User: The target is a putative acyl carrier protein (ACP) from Nocardiaceae, possibly one domain of it, and the binder is an antibody Fv.

Target sequence: MTAVADAAVAERVRGLIQRMAPDAQATAEDSQRLIEDLGFDSLRLMELTVVLERSFDLPRYRPEQLVGVRRVGEVVTLVTGTLAAEGRA

Starting design: VH: QITLKESGPTLVKPTQTLTLTCTFSGFSMSTRGADVSWIRQPPGKALEWLASIDNDDATTNNPSLKSRLTVTKDTSKNQVVLTMTNMDPVDTATYYCARLEEYYVWIMYFGIWGQGTLVTVSS VL: DIQMTQSPSSLSTSVGDRVTITCRASQDIHLSLAWYQQKPGKAPKLLIYAASTLQSGVASRFSGSGSGTDFTFTISSLQPEDVATYFCQQGSGAVLTFGQGTKLEIK

Modelled complex:
Amino acid sequence: MTAVADAAVAERVRGLIQRMAPDAQATAEDSQRLIEDLGFDSLRLMELTVVLERSFDLPRYRPEQLVGVRRVGEVVTLVTGTLAAEGRA
Amino acid sequence: QITLKESGPTLVKPTQTLTLTCTFSGFSMSTRGADVSWIRQPPGKALEWLASIDNDDATTNNPSLKSRLTVTKDTSKNQVVLTMTNMDPVDTATYYCARLEEYYVWIMYFGIWGQGTLVTVSS
Amino acid sequence: DIQMTQSPSSLSTSVGDRVTITCRASQDIHLSLAWYQQKPGKAPKLLIYAASTLQSGVASRFSGSGSGTDFTFTISSLQPEDVATYFCQQGSGAVLTFGQGTKLEIK
């Protein structure tokens, strides 16, 4: 996966997270926590998962793949890792 | 075996700062998935979550108390420390530390609790 | 904050009876609900998480159900050792909140 391709995917993931955050003024920086800093709850995070799957044409994530995903940067890594595993990035 | 134990003063005076230590064993905070939280219970009343700290030292405080609360950890000693400023008689409660757990898609609960320590605030 | 309204506040019943306790969340929390047992002078003990998943080592007479805003905790056949206060807790967002509790006694 090239650095340019990863950067484009990362920016797109951050944009999706920002648009779905309850606070319209939020920024989505990699260090921010989805729940504690951006105000997501369990339901909105499930919705985000669906949006990511559709936007990147990903297989449906299983619950065990989502354990430990807490911060914006970890969502970026989840998506880039999935694309790399499929040879797409 | 996972254990947590609270230690610190049992009597403080109004306006003083309370410092409580949670010493844990049987798990590590060097990896994600095992945050430590502080919860209190005034005599005969409901439990109230106070604060949590994760493996990266990021904290979350109950907004109703957040200016009074500080949580830190010392990973080398397996300790989490709660500091609560400007104590008042209404803060008299049993204070617990507990392991905050995450299961499935962002479902949070308290799997293992310490036995608690009663802190009385009186002049 | 998500408020958790628990009912009844107290319950007195006989050994062998079925016990039902409810919890209502002020907003949709999906499955983010846990149930705890607390005996006098002791710390709470986790019984159920994710609304219906029984914690390891907990007796099978305890069960939970529900999703969204309405949740139910059941003891299928009350035992003498089940005398305690029971609490629900929501874990959906950043602020974690508990129900006020249900005190369970034996007649």

How does this design sit on the target?

Advisor: The structures are computed, and every verdict on binding is a prediction from a modelled interface, with nothing measured. H: and L: mark the antibody's heavy and light chains, each numbered sequentially, and unprefixed residues belong to the target.

In CDR-H3, H:Trp106 rests against Ile35 and Leu45 and hydrogen bonds to Ser42 and the Val69 backbone, while H:Tyr104 leans on Pro63. H:Asp35, H:Asp54 and H:Asp56 form salt bridges with a basic patch made of Arg70 and Arg71. The light chain meets the helix carrying Ser42, Leu43 and Met46, where L:Ser32 and L:Ser92 both hydrogen bond to Ser42.

User: What does H:V105M do in CDR-H3?

Advisor: The modelled interface improves, and this variant becomes the current lead. Valine only grazes Ser42, Met46 and Leu66, whereas methionine settles against Met46 and Pro63. Its longer, flexible side chain probably reaches this nonpolar surface more easily. Its neighbours also gain packing, on Val67, Ser42 and Leu66, although some hydrogen bonding to Ser42 is lost.

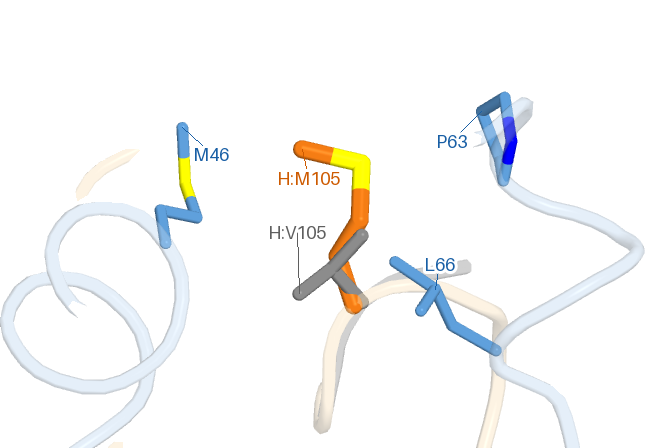
H:V105M near Met46, Pro63 and Leu66, with the old side chain gray, the new one orange and target residues blue. In every panel, a dashed line is a polar contact in that particular model; the text counts only contacts that most of the models share.

User: And H:W106F, next door?

Advisor: It is disfavored by the calculation. In the current lead, tryptophan lies against Ser42, Leu45 and Leu66 and hydrogen bonds to the Val69 backbone. Phenylalanine is smaller and has no ring NH to donate, which may matter, but the variant cannot be placed reliably enough to read its contacts.

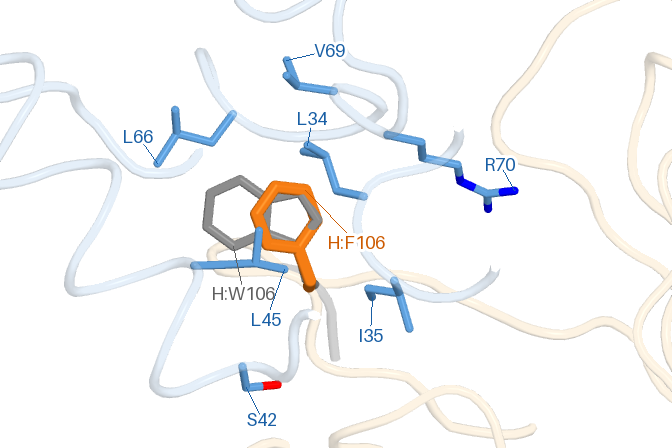
H:W106F amid target residues including Ser42, Leu45, Leu66 and Val69.

User: How does H:D56Q in CDR-H2 fare?

Advisor: The mutation is predicted to be harmless but no help, so it is not kept. The salt bridge to Arg71 gives way to simple packing on the same residue, suggesting that this charge pair contributes little.

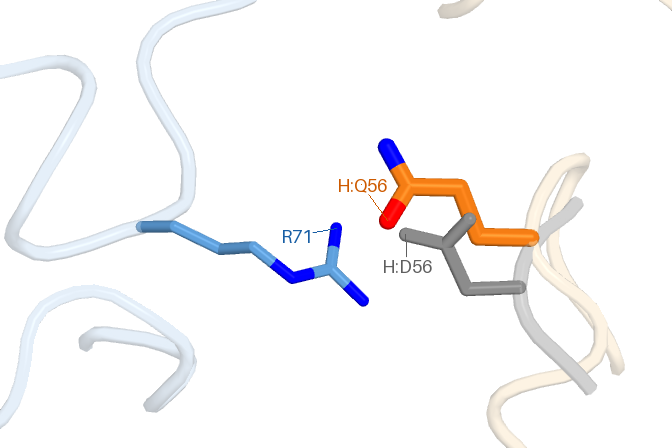
H:D56Q beside the target's Arg71.

User: What about H:W106S?

Advisor: The modelled interface deteriorates. Serine still touches Ser42 and Leu45, and its backbone hydrogen bonds to Ser42, but it lacks tryptophan's contact with Leu66 and bond to Val69. H:Met105 also loses Met46. New contacts nearby, such as H:Tyr103 on Pro63, apparently cannot replace the large ring.

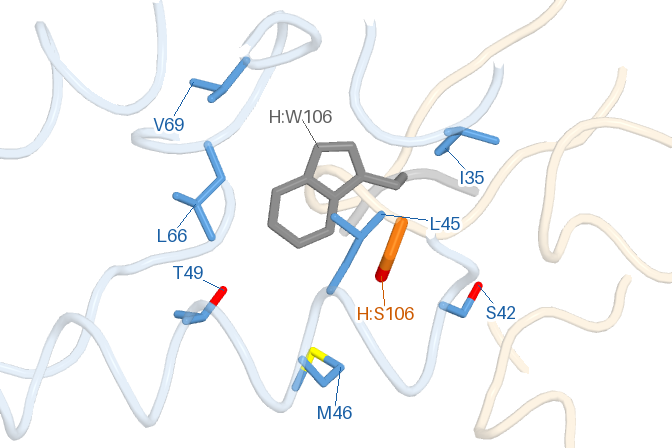
H:W106S with target residues including Ser42, Leu45, Leu66 and Val69.

User: Suppose H:R32G and H:W106A are made together?

Advisor: The pair is predicted to be harmful. In CDR-H1, H:Arg32 hydrogen bonds to the Gly68 backbone and pairs with Glu74, while glycine makes no lasting contact. Alanine at H:106 touches Ile35 and Ser42 but gives up Leu45, Leu66 and Val69, although H:Met105 picks up both leucines. Either mutation could account for the decline.

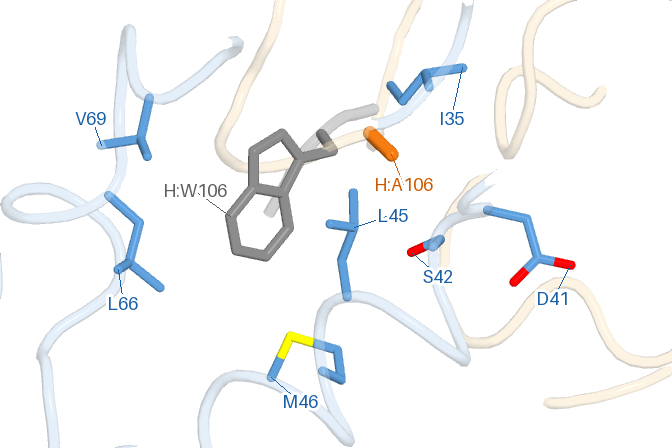
H:W106A, one mutation of the pair, near target residues including Ile35, Ser42 and Leu45.

User: On the light chain, what comes of L:I29D?

Advisor: The calculation disfavors it. Both isoleucine and aspartate merely brush Ser42, so the contacts do not explain the result. One possibility is that isoleucine supports the shape of CDR-L1 in a way a charged residue cannot.

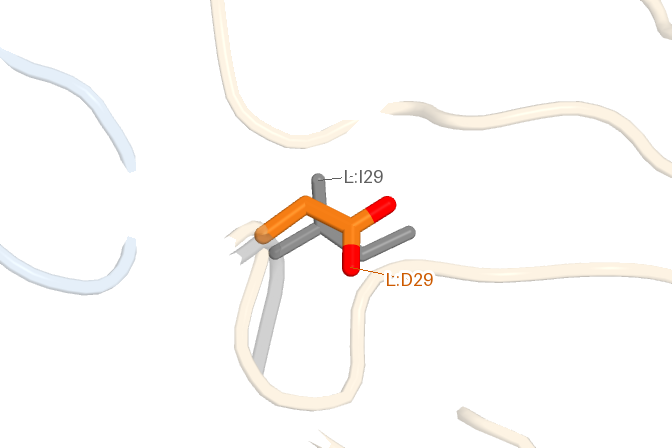
L:I29D, with no target residue close enough to be drawn.

User: What happens with H:D56A?

Advisor: The prediction is essentially unchanged, and the current lead stays. Alanine gives up the salt bridge and hardly reaches Arg71, while H:Trp106 gains contact with Met46. Together with the glutamine variant, this suggests that the acid here is dispensable.

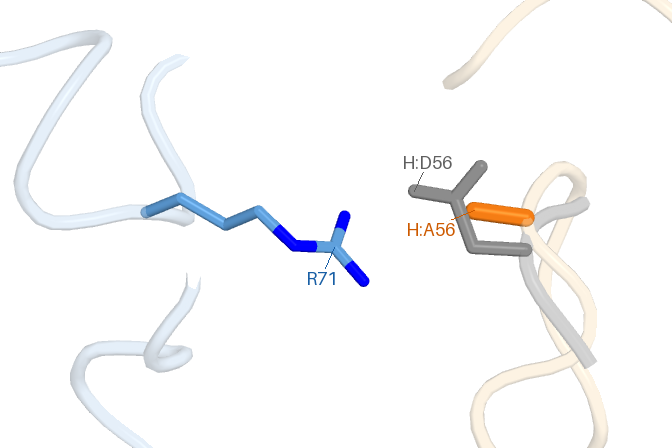
H:D56A next to the target's Arg71.

User: And L:D28A in CDR-L1?

Advisor: It is predicted to be harmless, with no gain to carry forward. Aspartate lies against Leu43, alanine only skims it, and H:Trp106 again picks up Met46. A carboxylate is a poor partner for leucine, so there is probably little to lose.

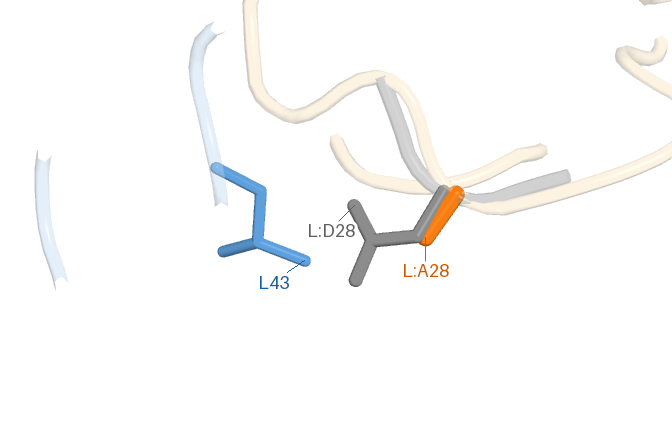
L:D28A beside the target's Leu43.

User: How does H:A58W compare with the current lead?

Advisor: It is strongly disfavored by the calculation. This CDR-H2 alanine sits against Arg33, and with tryptophan no dependable arrangement emerges. A plausible reading is that a space suited to a methyl group cannot take an indole.

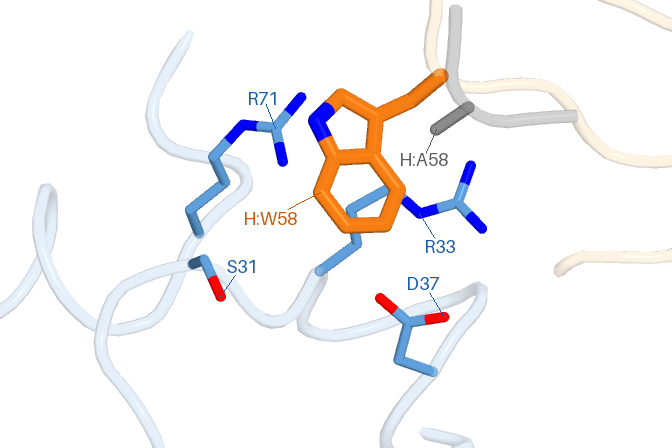
H:A58W among the target's Ser31, Arg33, Asp37 and Arg71.

User: What does L:A94W do in CDR-L3?

Advisor: This mutation is predicted to be very harmful. Alanine fits against Glu36, whereas the tryptophan variant's position on the target is uncertain. Crowding is a likely cause, though there are no trustworthy new contacts to confirm it.

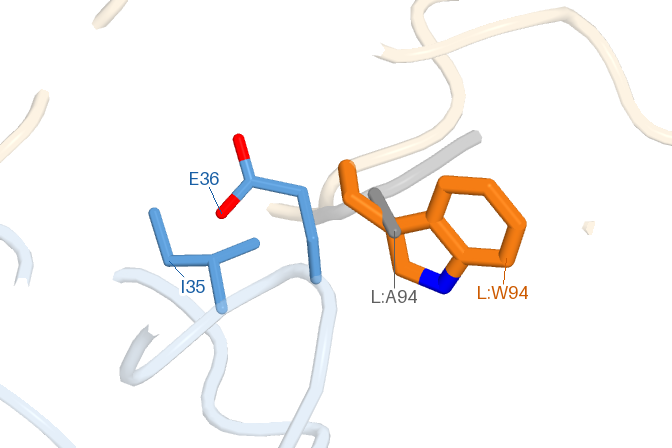
L:A94W near the target's Ile35 and Glu36.

User: What about L:S32R?

Advisor: The modelled interface deteriorates sharply. Serine's hydrogen bond to Ser42 places CDR-L1 close to the target helix, and arginine is probably too long for that gap. The variant has no convincing docked structure, so this remains an inference.

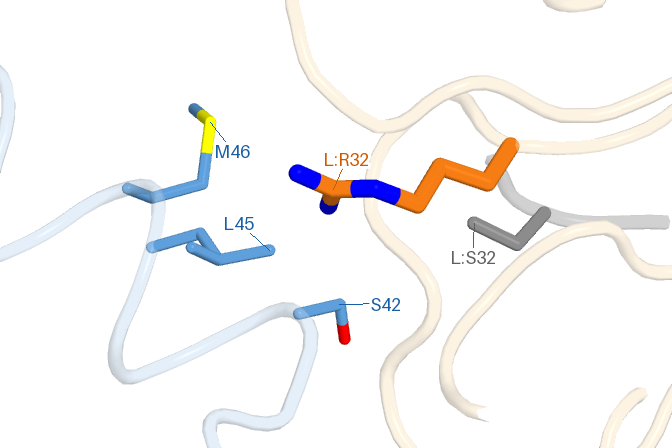
L:S32R with the target's Ser42, Leu45 and Met46.

User: How does H:D35R in CDR-H1 turn out?

Advisor: It is favored by the calculation and joins H:V105M in the current lead. Aspartate pairs with Arg70 but sits near the like charge of Glu36. Arginine reverses this, forming a salt bridge with Glu36 and lying against Arg70 despite their shared charge. The H:Gly33 backbone also gains a hydrogen bond to Arg70, and H:Met105 reaches Leu66. The new pairing and added contacts seem to outweigh the repulsion.

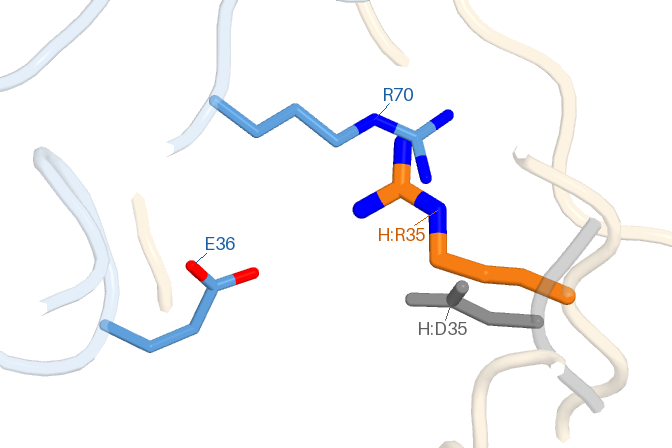
H:D35R with the target's Glu36 and Arg70.

User: What is the result of L:I29Y?

Advisor: The calculation disfavors it heavily. Isoleucine scarcely meets Ser42, and tyrosine only grazes Ser42 and Leu43, but the surroundings change. L:Ser32 loses its hydrogen bond to Ser42, L:Asp28 leaves Leu43, and H:Trp106 leaves Ile35. Since aspartate also fares poorly here, isoleucine may be holding the loop in place for its neighbours.

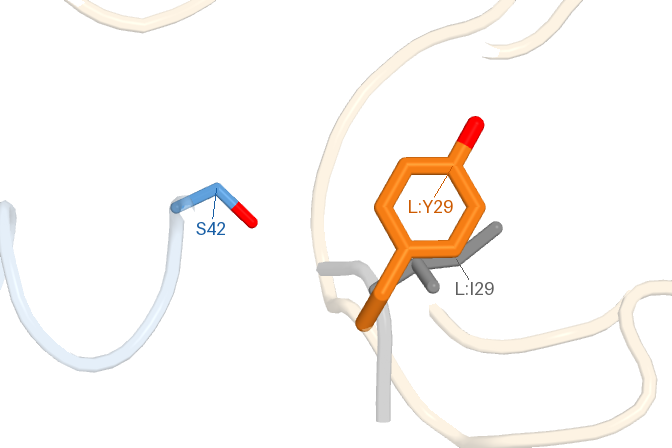
L:I29Y near the target's Ser42.

User: And H:Y104G in CDR-H3?

Advisor: The mutation is predicted to be helpful, and the current lead takes it on. Tyrosine covers Pro63, Glu64 and Val67, while glycine makes only glancing contact in that region. Elsewhere, H:Asp54 gains a salt bridge to Arg70, and hydrogen bonds form from H:Thr60 to Glu36 and from H:Glu102 to the Gly68 backbone. In exchange, H:Arg32 loses Glu74, H:Met105 loses Met46 and H:Trp106 loses Ile35. Removing the ring, or freeing the backbone, may let the heavy chain seat itself better.

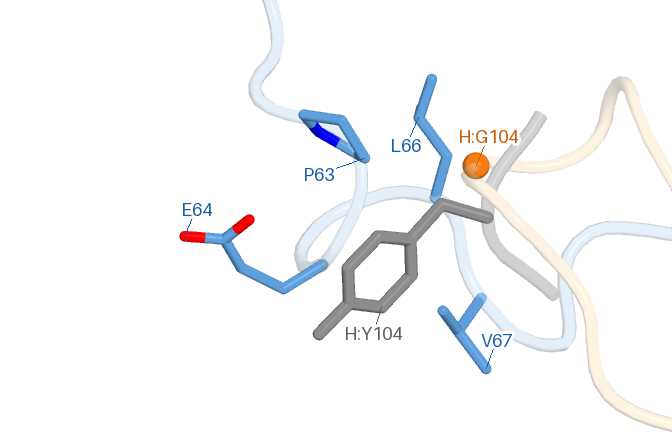
H:Y104G beside the target's Pro63, Glu64, Leu66 and Val67.

User: What do H:M108R and L:G93Y do together?

Advisor: The modelled interface improves, and both are carried forward. Methionine at H:108 hardly reaches Ile35, whereas arginine rests on it, perhaps through the nonpolar stem of its side chain. In CDR-L3, tyrosine lies against Asp41, which glycine only skirts. H:Asn55 gains a hydrogen bond to Arg70 and H:Thr60 switches its bond from Glu36 to Arg33, while H:Ala58 leaves Arg33 and H:Asp56 nears the like charge of Glu74. Fuller packing may explain the gain, but neither mutation can be credited alone.

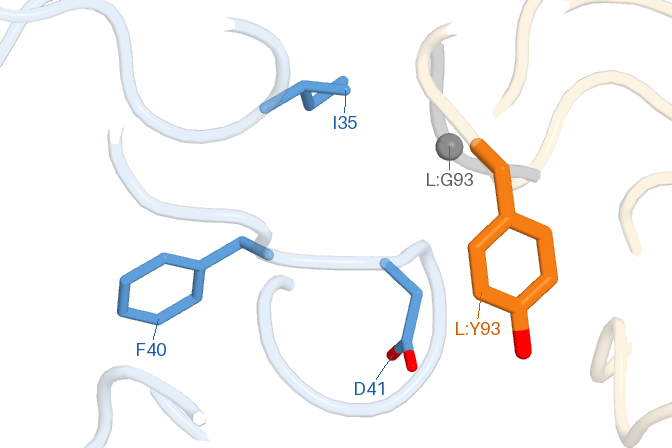
L:G93Y, one mutation of the pair, near the target's Ile35, Phe40 and Asp41.

User: How does H:D54T fare in CDR-H2?

Advisor: It is predicted to be severely harmful. Aspartate forms a salt bridge with Arg70, which the neutral, branched threonine scarcely contacts, and the neighbouring bond from H:Asn55 to Arg70 disappears too. This acid appears to matter far more than H:Asp56, possibly because it offsets the positive charge gathered around Arg70.

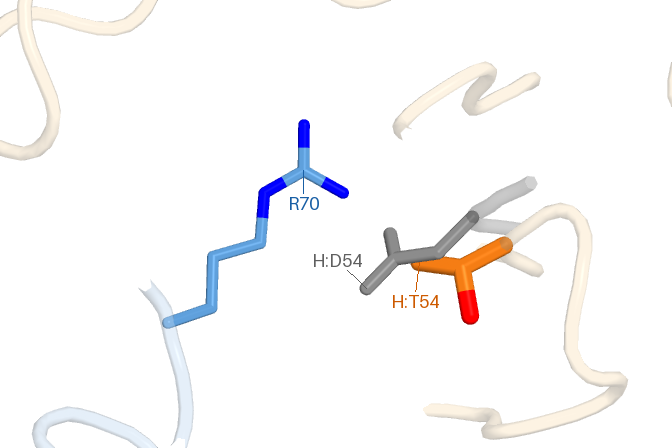
H:D54T beside the target's Arg70.

User: What about H:E102T in CDR-H3?

Advisor: The calculation is indifferent to it, so the current lead keeps glutamate. Threonine gives up both the hydrogen bond to the Gly68 backbone and a salt bridge to Arg70, and just brushes Val67. H:Gly33 also loses its bond to Arg70. Compensation may come from H:Ile107 meeting Met46 and from H:Asp56 no longer lying close to Glu74.

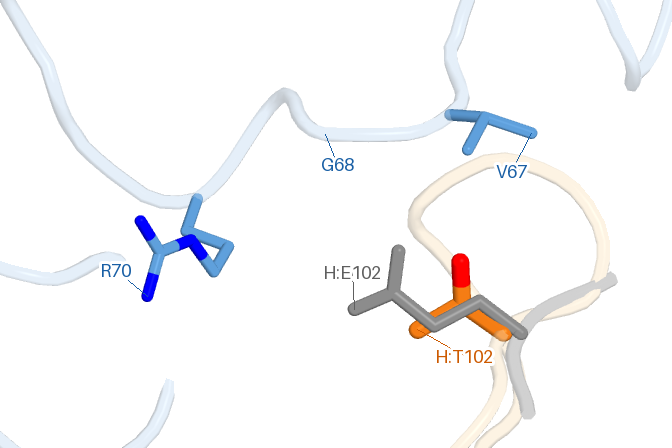
H:E102T with the target's Val67, Gly68 and Arg70.

User: Which variant ranks highest overall?

Advisor: The one combining H:D35R, H:Y104G, H:V105M, H:M108R and L:G93Y. The calculation favors it over the start by a wide margin, and its interface is predicted with confidence.

Final design: VH: QITLKESGPTLVKPTQTLTLTCTFSGFSMSTRGARVSWIRQPPGKALEWLASIDNDDATTNNPSLKSRLTVTKDTSKNQVVLTMTNMDPVDTATYYCARLEEYGMWIRYFGIWGQGTLVTVSS VL: DIQMTQSPSSLSTSVGDRVTITCRASQDIHLSLAWYQQKPGKAPKLLIYAASTLQSGVASRFSGSGSGTDFTFTISSLQPEDVATYFCQQGSYAVLTFGQGTKLEIK

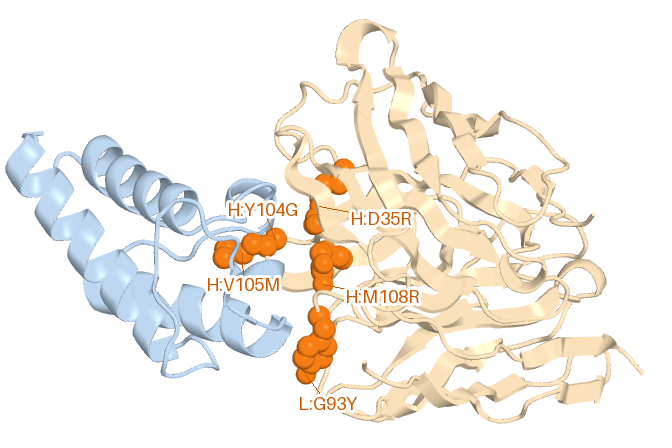
The whole final complex, with the target pale blue, the binder pale orange and side chains that differ from the start as orange spheres.

User: So what does this target want from a binder?

Advisor: The predictions favor large hydrophobic side chains on its nonpolar surface. In the final design, H:Trp106 lies against Leu45, Met46, Thr49, Pro63 and Leu66, and every variant with a smaller residue there ranks lower. Methionine is preferred to valine at H:105, where it ends up on Leu66 and Val69, while glycine is preferred to tyrosine at H:104.

At the charged patch, they favor aspartate at H:54 facing Arg70 and arginine at H:35 facing Glu36. H:Arg108 on Ile35 and L:Tyr93 on Asp41 are favored as a pair. Salt bridges differ in value, since those of H:Asp56 and H:Glu102 can each go at little predicted cost.

Where the chains approach closely, the predictions favor small residues: serine at L:32 to hydrogen bond with Ser42, and alanine at H:58 and L:94. They argue against bulky replacements at those positions, against threonine at H:54, and against exchanging L:Ile29 for aspartate or tyrosine, even though it hardly meets the target.